# Fitting a nanobody to a Paramecium TLDc domain

The surface this nanobody covers is a stretch of β-strands rich in aromatic and aliphatic side chains, bordered by loops that offer hydrogen-bond partners. It belongs to a TLDc domain-containing protein from Paramecium.

Target sequence: MYLGSRDGLKAEYFWNKVNNKDNLLMVFKSKSGSIFGAYSPCKWDYSGSANKQDDTLSSFIFSQTHDQIYNLKENNKNQAIHCHINRGPSYGNYNDININGDFTDGYSELGCDYQFDRNNNKNYKTHLYGQEKPEIQECVIYQIQFN

Starting nanobody: QVQLQESGGGLVQPGSSLRLSCAASGFTFDDYWMHWVRQAPGKGPEWVSIINHNGLLTNYATSVKGRFSISRDNPSKTLYLQMNSLRPEDSAVYYCARFSPLGLLIIGGLVGSGYRGQGTQVTVSS

Predicted starting complex, target first:
């Protein structure tokens, strides 16, 4: 439904495609070559409450590069995704995946709302992107049908 | 190392029921979504069912919806497929597979780049 190289790597074009859509799988490639992404059943909606709740705890972040999945923490189900019209896709409360509206700036503090062992992995700020800044080269978004 | 072992297949008559089991080890089973996939002779693999890590979300291929039921028991690290009202077209080798996020995409049609077991044969014949 969305391809960053086709539709544009900017918040305006992102939201034109994803607003009011749910069950989205997002796959990203950063400038470092890292491939990562996330899934949430939540509806992406930049109006109303910014934080969206996932009652099923089905939201997860993944790294294809590291072959790992990071599930939403049970106590953080009300912070599965964060929606703001001027921002790119965000998972958690702007912490675990934070991609700014230009799809180049942002950060990741993996382990805030999504499970990640920071005690044994001090590189939590660079783990997903392969670098501190996202610098997204490609973003592909699919809507997944359940039932 | 990820290990998955299916069991519970067999030769049955049409209309019968079977329950498949899949024993998992070598990974944190409780964190992963799981699938069942089947492959009949001379055909490509067919996705059958998916369950998320906590069991709250399930889905089925149209061909089995209403007849098959996927479940999991996280304490015993076991995935199940209850198959009711079996038909000859259900005959296949059934595989359990650990979910790969890109496997949600039908591009390429296979979950085989993920982790799956050896399979268990189900044959439905009168």
């Amino acid at each position: 439904m969305y391809l960053g190289s086709r539709d544009g790597l900017k918040a305006e074009y992102f939201w034109n495609k994803v607003n009011n859509k749910d069950n989205l799988l997002m796959v990203f490639k950063s400038k470092s070559g890292s491939i990562f992404g996330a899934y949430s059943p939540c509806k992406w909606d930049y109006s109303g409450s910014a934080n969206k709740q996932d009652d099923t705890l089905s939201s997860f972040i993944f790294s294809q590069t590291h072959d790992q999945i990071y599930n939403l923490k049970e106590n953080n189900k009300n912070q599965a995704i964060h929606c703001h019209i001027n921002r790119g896709p965000s998972y958690g409360n702007y912490n675990d995946i934070n991609i700014n509206g230009d799809f180049t700036d942002g950060y990741s503090e993996l382990g805030c709302d999504y499970q990640f062992d920071r005690n044994n992995n001090k590189n939590y700020k660079t783990h997903l992107y392969g670098q501190e800044k996202p610098e997204i080269q490609e973003c592909v978004i699919y809507q997944i049908q359940f039932n | 190392q990820v290990q998955l072992q299916e069991s519970g297949g067999g030769l049955v008559q049409p209309g019968s029921s079977l329950r498949l089991s899949c024993a998992a080890s070598g990974f944190t089973f409780d964190d992963y979504w799981m699938h069942w996939v089947r492959q009949a002779p001379g055909k490509g693999p067919e996705w059958v069912s998916i369950i998320n890590h906590n069991g709250l979300l399930t889905n089925y291929a149209t061909s089995v919806k209403g007849r098959f039921s996927i479940s999991r028991d996280n304490p015993s690290k076991t995935l199940y497929l209850q198959m009711n009202s079996l038909r000859p077209e259900d005959s296949a080798v059934y595989y359990c597979a650990r979910f790969s996020p890109l496997g949600l995409l039908i591009i390429g049609g296979l979950v085989g780049s993920g982790y799956r077991g050896q399979g268990t044969q189900v044959t439905v014949s009168s």

Each trial mutates the running best, and all structures and binding outcomes are computed predictions rather than measurements. Residues are numbered sequentially along each chain, not by an antibody scheme. Mutations are always in the binder, whose binding loops are CDR1, CDR2 and CDR3.

## Trial 1: W33L

Q: In terms of binding, is W33L an improvement or a regression over the starting design?

A: A predicted regression. In CDR1, W33 rests against target Y39, S58, F60 and F146. The variant cannot be placed reliably, but leucine is probably too small to span this aromatic patch. The starting design stays.

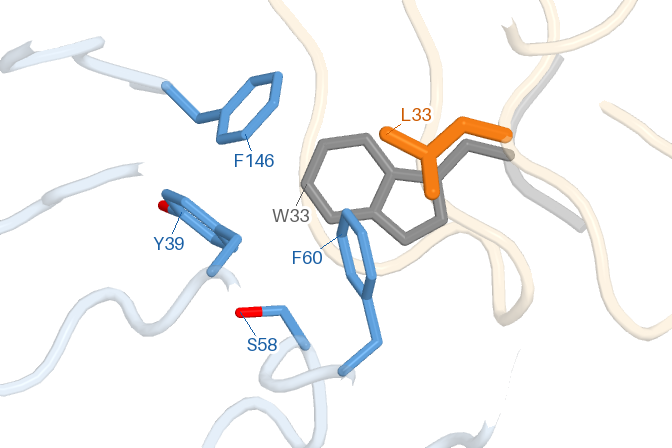
W33L beside target Y39, S58, F60 and F146, with the old side chain gray, the new one orange and target residues blue. Each close-up shows one of several predicted models, with close polar atoms joined by dashes; the text goes by what most predictions agree on, which may be fewer bonds.

## Trial 2: H53L, P101S and L104I

Q: Does the variant with H53L, P101S and L104I bind less or more avidly than the running best?

A: Far less avidly, by prediction, so it is dropped. In CDR2, H53 hydrogen-bonds to the backbone of target L57. In CDR3, P101 meets target F60, F62 and I69, while L104 meets target L25 and I144. Polar serine may suit that greasy surface poorly, but no dependable pose emerges and the blame cannot be divided.

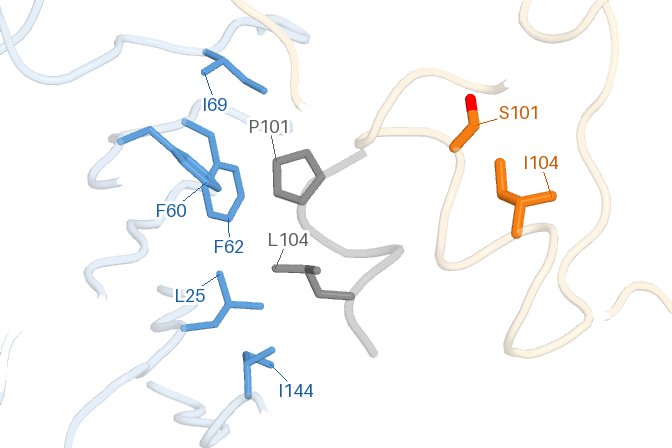
P101S and L104I laid onto the earlier pose, near target L25, F60, F62, I69 and I144.

## Trial 3: N54D and L102K

Q: Do N54D and L102K enhance affinity over the running best?

A: No, predicted affinity is diminished, and neither is kept. Binder N54 hydrogen-bonds to the backbone of target T56, and binder L102 lies against target V27 and Q64. The new contacts are uncertain, though either charge could be costly to bury.

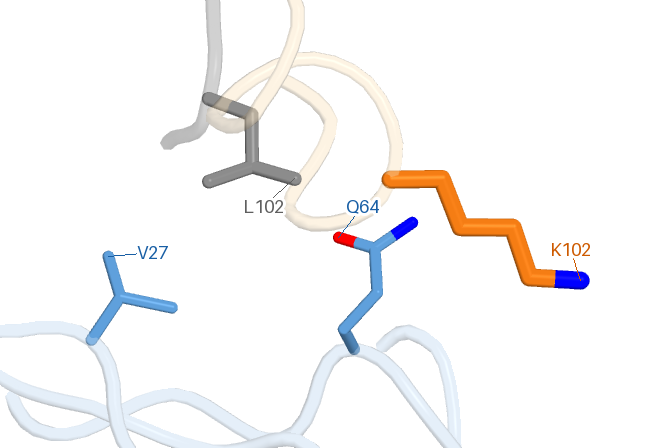
L102K overlaid on the earlier pose beside target V27 and Q64.

## Trial 4: D31Y

Q: If D31Y were made, would binding suffer?

A: No, predicted binding improves, and D31Y joins the running best. Before and after, this CDR1 position hydrogen-bonds to target N71 through its own backbone, so the contacts do not explain the gain.

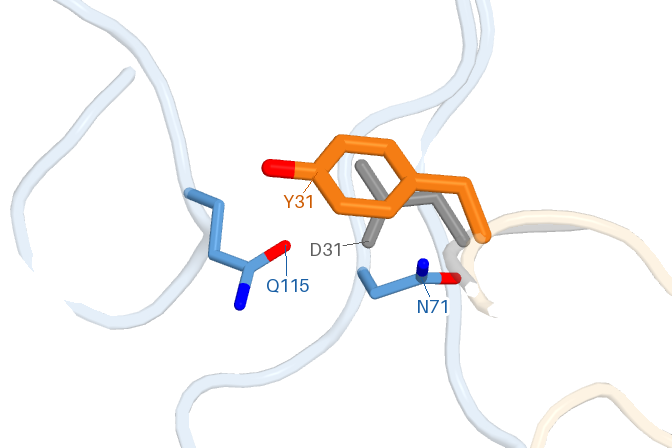
D31Y near target N71 and Q115.

## Trial 5: Y32W, W33V and L104K

Q: Would you expect Y32W, W33V and L104K to loosen the binder's hold?

A: Yes, the modelled hold loosens, and the set is discarded. Binder W32 adds target Q68 to the existing I69 contact, but V33 meets only target F146, giving up Y39, S58 and F60. Binder K104 just grazes target I144, where leucine sat snugly. The whole pose shifts, and lost hydrophobic packing plausibly outweighs the new contacts.

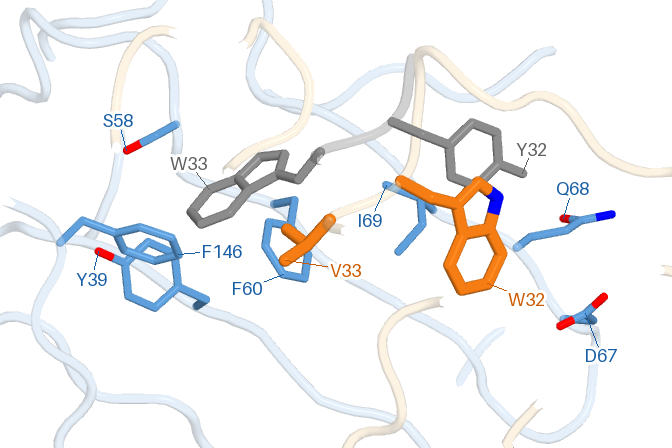
W33V and Y32W among target Y39, S58, F60, Q68, I69 and F146.

## Trial 6: H53A and L104I

Q: Is H53A with L104I an improvement or a regression in binding?

A: A computed regression, so the running best stands. Alanine loses the histidine's hydrogen bond to target L57 and most of its contact with target N71. Isoleucine, branching closer to the backbone than leucine, scarcely reaches target I144. Either loss could be responsible.

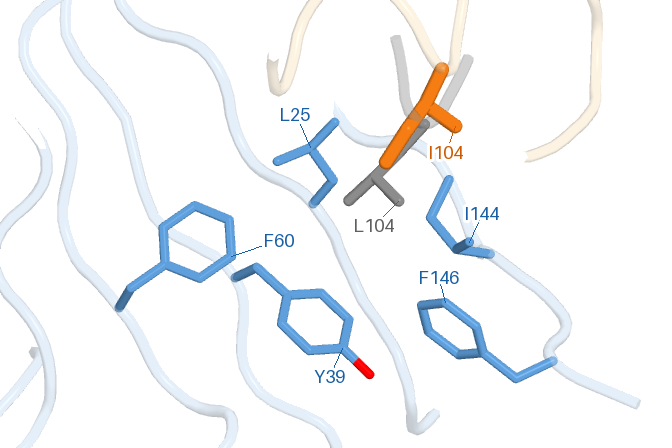
L104I near target L25, Y39, F60, I144 and F146.

## Trial 7: N54I and P101Y

Q: With N54I and P101Y, does the nanobody bind less or more avidly?

A: About equally avidly in the prediction, and neither is carried forward. Binder I54 trades the hydrogen bond to target T56 for packing against target L57. Binder Y101 keeps target F60 and F62, leaves I69 and hydrogen-bonds to Q64. Nearby, binder N52 picks up the target T56 backbone, while binder H53 and L102 each lose a contact. Gains and losses may simply cancel.

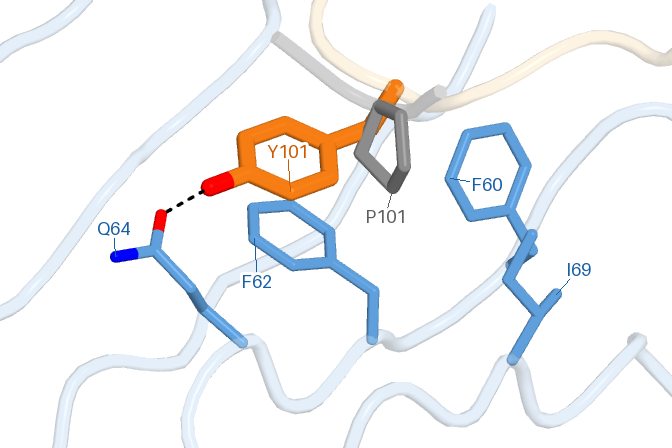
P101Y beside target F60, F62, Q64 and I69.

## Trial 8: Y32T

Q: Does Y32T show enhanced affinity over the running best?

A: No, modelled affinity is diminished, so Y32 stays. Its ring leans on target I69, whereas threonine makes no lasting contact. Binder P101 also loses I69, suggesting that the tyrosine supports neighbouring packing. A salt bridge between binder R98 and target D67, present at the start, returns without rescuing the variant.

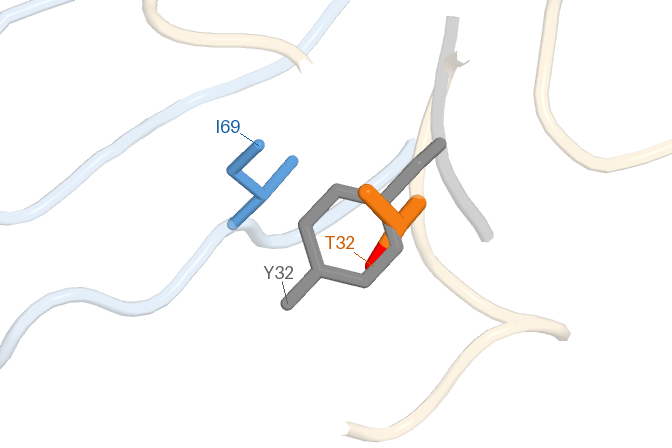
Y32T next to target I69.

## Trial 9: W33E and I50W

Q: If W33E and I50W were made, would binding suffer?

A: Yes, predicted binding suffers badly, and both are rejected. Glutamate puts a charge where W33 covers target Y39, S58 and F60, while tryptophan may crowd the spot where binder I50 meets target F146. Without a trustworthy pose, both explanations are tentative.

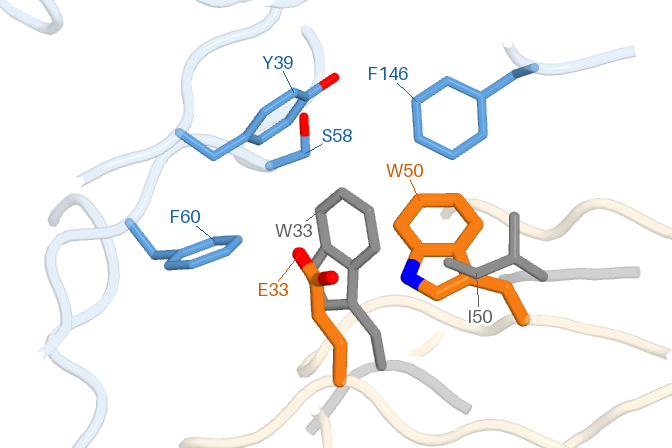
W33E and I50W with target Y39, S58, F60 and F146.

## Trial 10: I50P and Y115F

Q: Would you expect I50P and Y115F to loosen the hold?

A: Yes, it is predicted to loosen, leaving the running best unchanged. Proline could distort the backbone where I50 touches target F146. Phenylalanine lacks the hydroxyl that Y115 can offer target D67, although that contact is marginal in the running best. The variant's placement is too uncertain to say more.

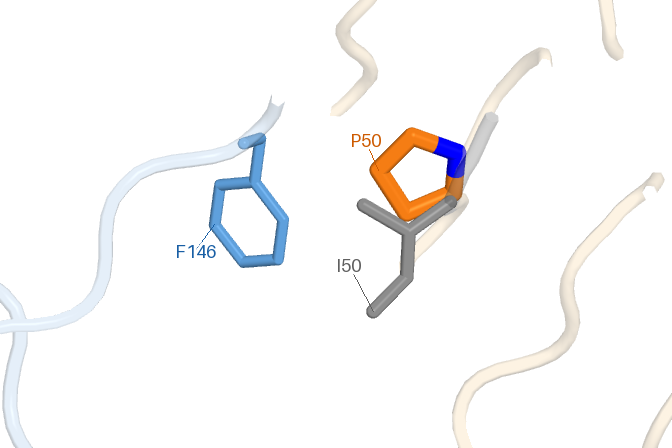
I50P beside target F146.

## Trial 11: Y31N, W33L and L105I

Q: For binding, are Y31N, W33L and L105I together an improvement or a regression?

A: A predicted regression, and none is adopted. Binder N31 loses the backbone hydrogen bond to target N71. Binder L33 holds target F60 but not Y39 or S58, and binder I105 holds target Y142 but not L25. Binder P101 also slips off target F60 and I69. Since W33L is harmful alone, it is a likely contributor.

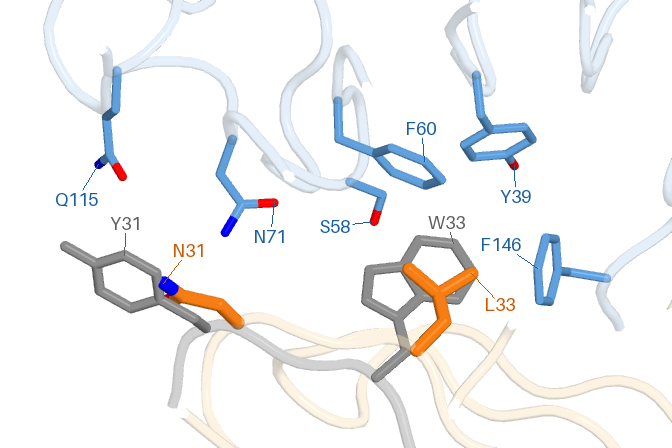
W33L and Y31N near target Y39, S58, F60, N71, Q115 and F146.

## Trial 12: L105I

Q: Does L105I alone bind less or more avidly than the running best?

A: About equally avidly, as modelled, so leucine remains. Both isomers sit against target L25 and Y142. This CDR3 position appears to tolerate either shape, which points to the other mutations in the previous trial.

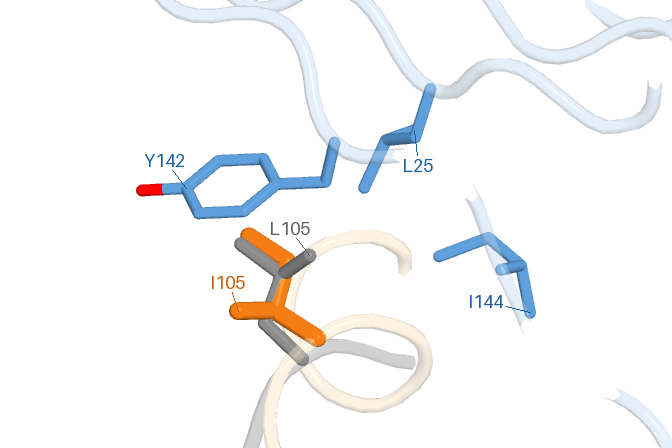
L105I beside target L25, Y142 and I144.

## Trial 13: N52V and L57R

Q: Do N52V and L57R enhance affinity?

A: Yes, predicted affinity is enhanced, and both join D31Y in the running best. Binder L57 only brushes target Y39 and S58. Arginine hydrogen-bonds to both and to target N23, and lies against target T56 and F146. Binder V52 gives up asparagine's hydrogen bond to target S58 and settles against F146, and the R98 salt bridge reappears.

Arginine's long reach and polar tip seem well matched to this mixed surface, but neither CDR2 mutation is tested alone.

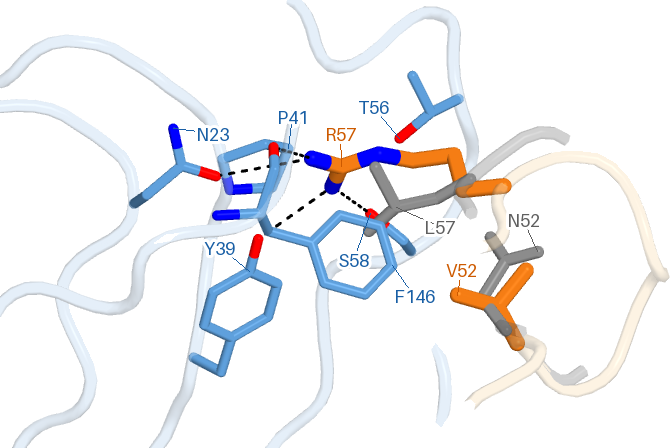
L57R and N52V among target N23, Y39, T56, S58 and F146.

## Trial 14: S100T, P101Y and L105I

Q: Would binding suffer with S100T, P101Y and L105I?

A: No, it is expected to hold steady, and the running best stays. Binder T100 loses serine's faint contact with target Q64, while I105 preserves leucine's contacts. Binder Y101 gains target L25, V27 and a hydrogen bond to Q64, but leaves F60 and I69. Binder L102 meanwhile loses V27 and Q64, so tyrosine may mostly be taking over its neighbour's job.

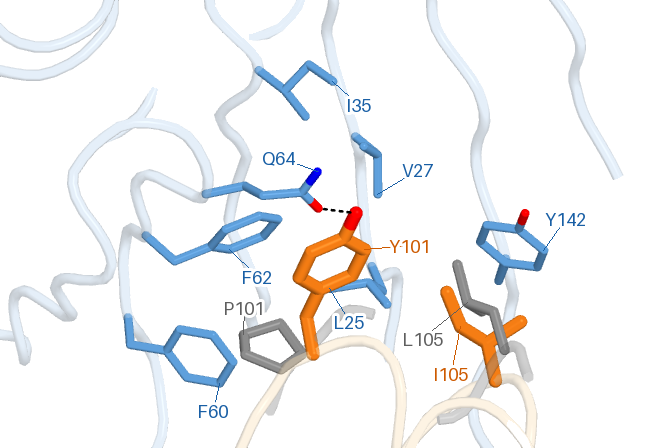
P101Y and L105I near target L25, V27, F60, F62, Q64 and Y142.

## Trial 15: P101W, G103S and G114K

Q: Would you expect P101W, G103S and G114K to loosen the hold?

A: No, the predicted hold tightens, and this becomes the running best. Binder W101 leaves target I69 but spans L25, V27, F60, F62 and Q64, hydrogen-bonding to Q64. Unlike the preceding tyrosine, it gains ground without surrendering F60.

Neither glycine has a steady target contact, nor does S103, but K114 forms a salt bridge with target D67 as binder R98 lets go. Binder Y31 gains contacts with target I69 and N71, while binder Y32 loses I69 and binder L102 loses V27. The broad ring and the new charge pair are plausible contributors, though neither is isolated.

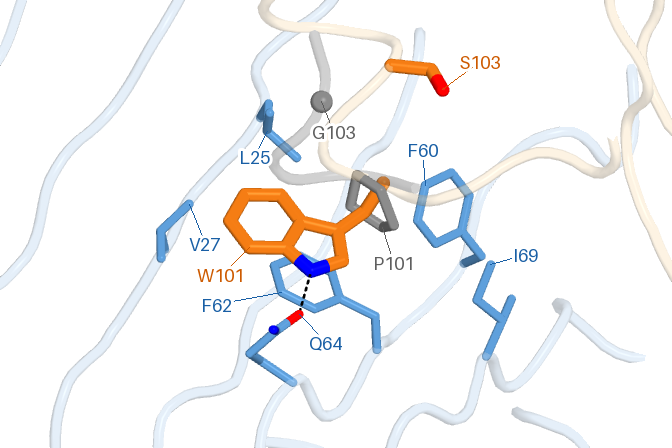
P101W and G103S with target L25, V27, F60, F62, Q64 and I69.

## The resulting design

The overall best carries D31Y, N52V, L57R, P101W, G103S and G114K. It is predicted to bind far better than the start, with moderate confidence in the modelled interface.

Final sequence: QVQLQESGGGLVQPGSSLRLSCAASGFTFDYYWMHWVRQAPGKGPEWVSIIVHNGLRTNYATSVKGRFSISRDNPSKTLYLQMNSLRPEDSAVYYCARFSWLSLLIIGGLVGSKYRGQGTQVTVSS

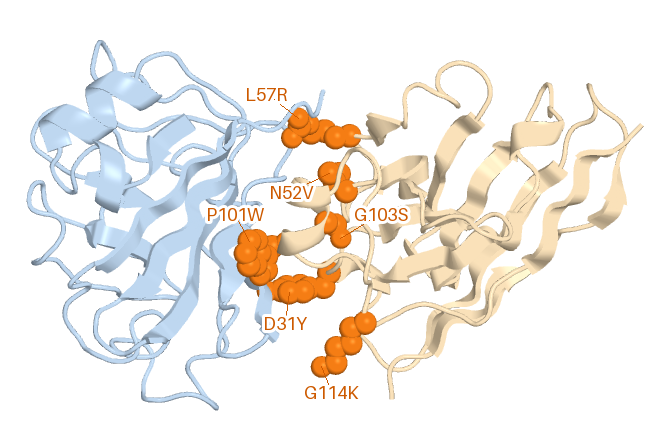
The final complex, with the target pale blue, the binder pale orange and the mutated side chains as orange spheres.

## What this target wants

The predictions favor broad aromatic side chains at the centre: binder W33 over target Y39, F60 and F146, and binder W101 over target L25, V27, F60 and F62. Hydrophobic binder residues I50, V52, F99, L104 and L105 complete the packing, with isoleucine also acceptable at 105.

Around that core, they favor side chains with reach and a polar end: binder Y31 at target I69 and N71, binder R57 at target N23, Y39 and S58, and binder K114 and Y115 at target D67.

They argue most directly against shrinking binder W33, or Y32 while it covers target I69. With less certainty, because the mutations come in groups, they disfavor charges at binder positions 33, 54, 102 and 104, serine at 101, and the replacements tried for I50, H53 and L104.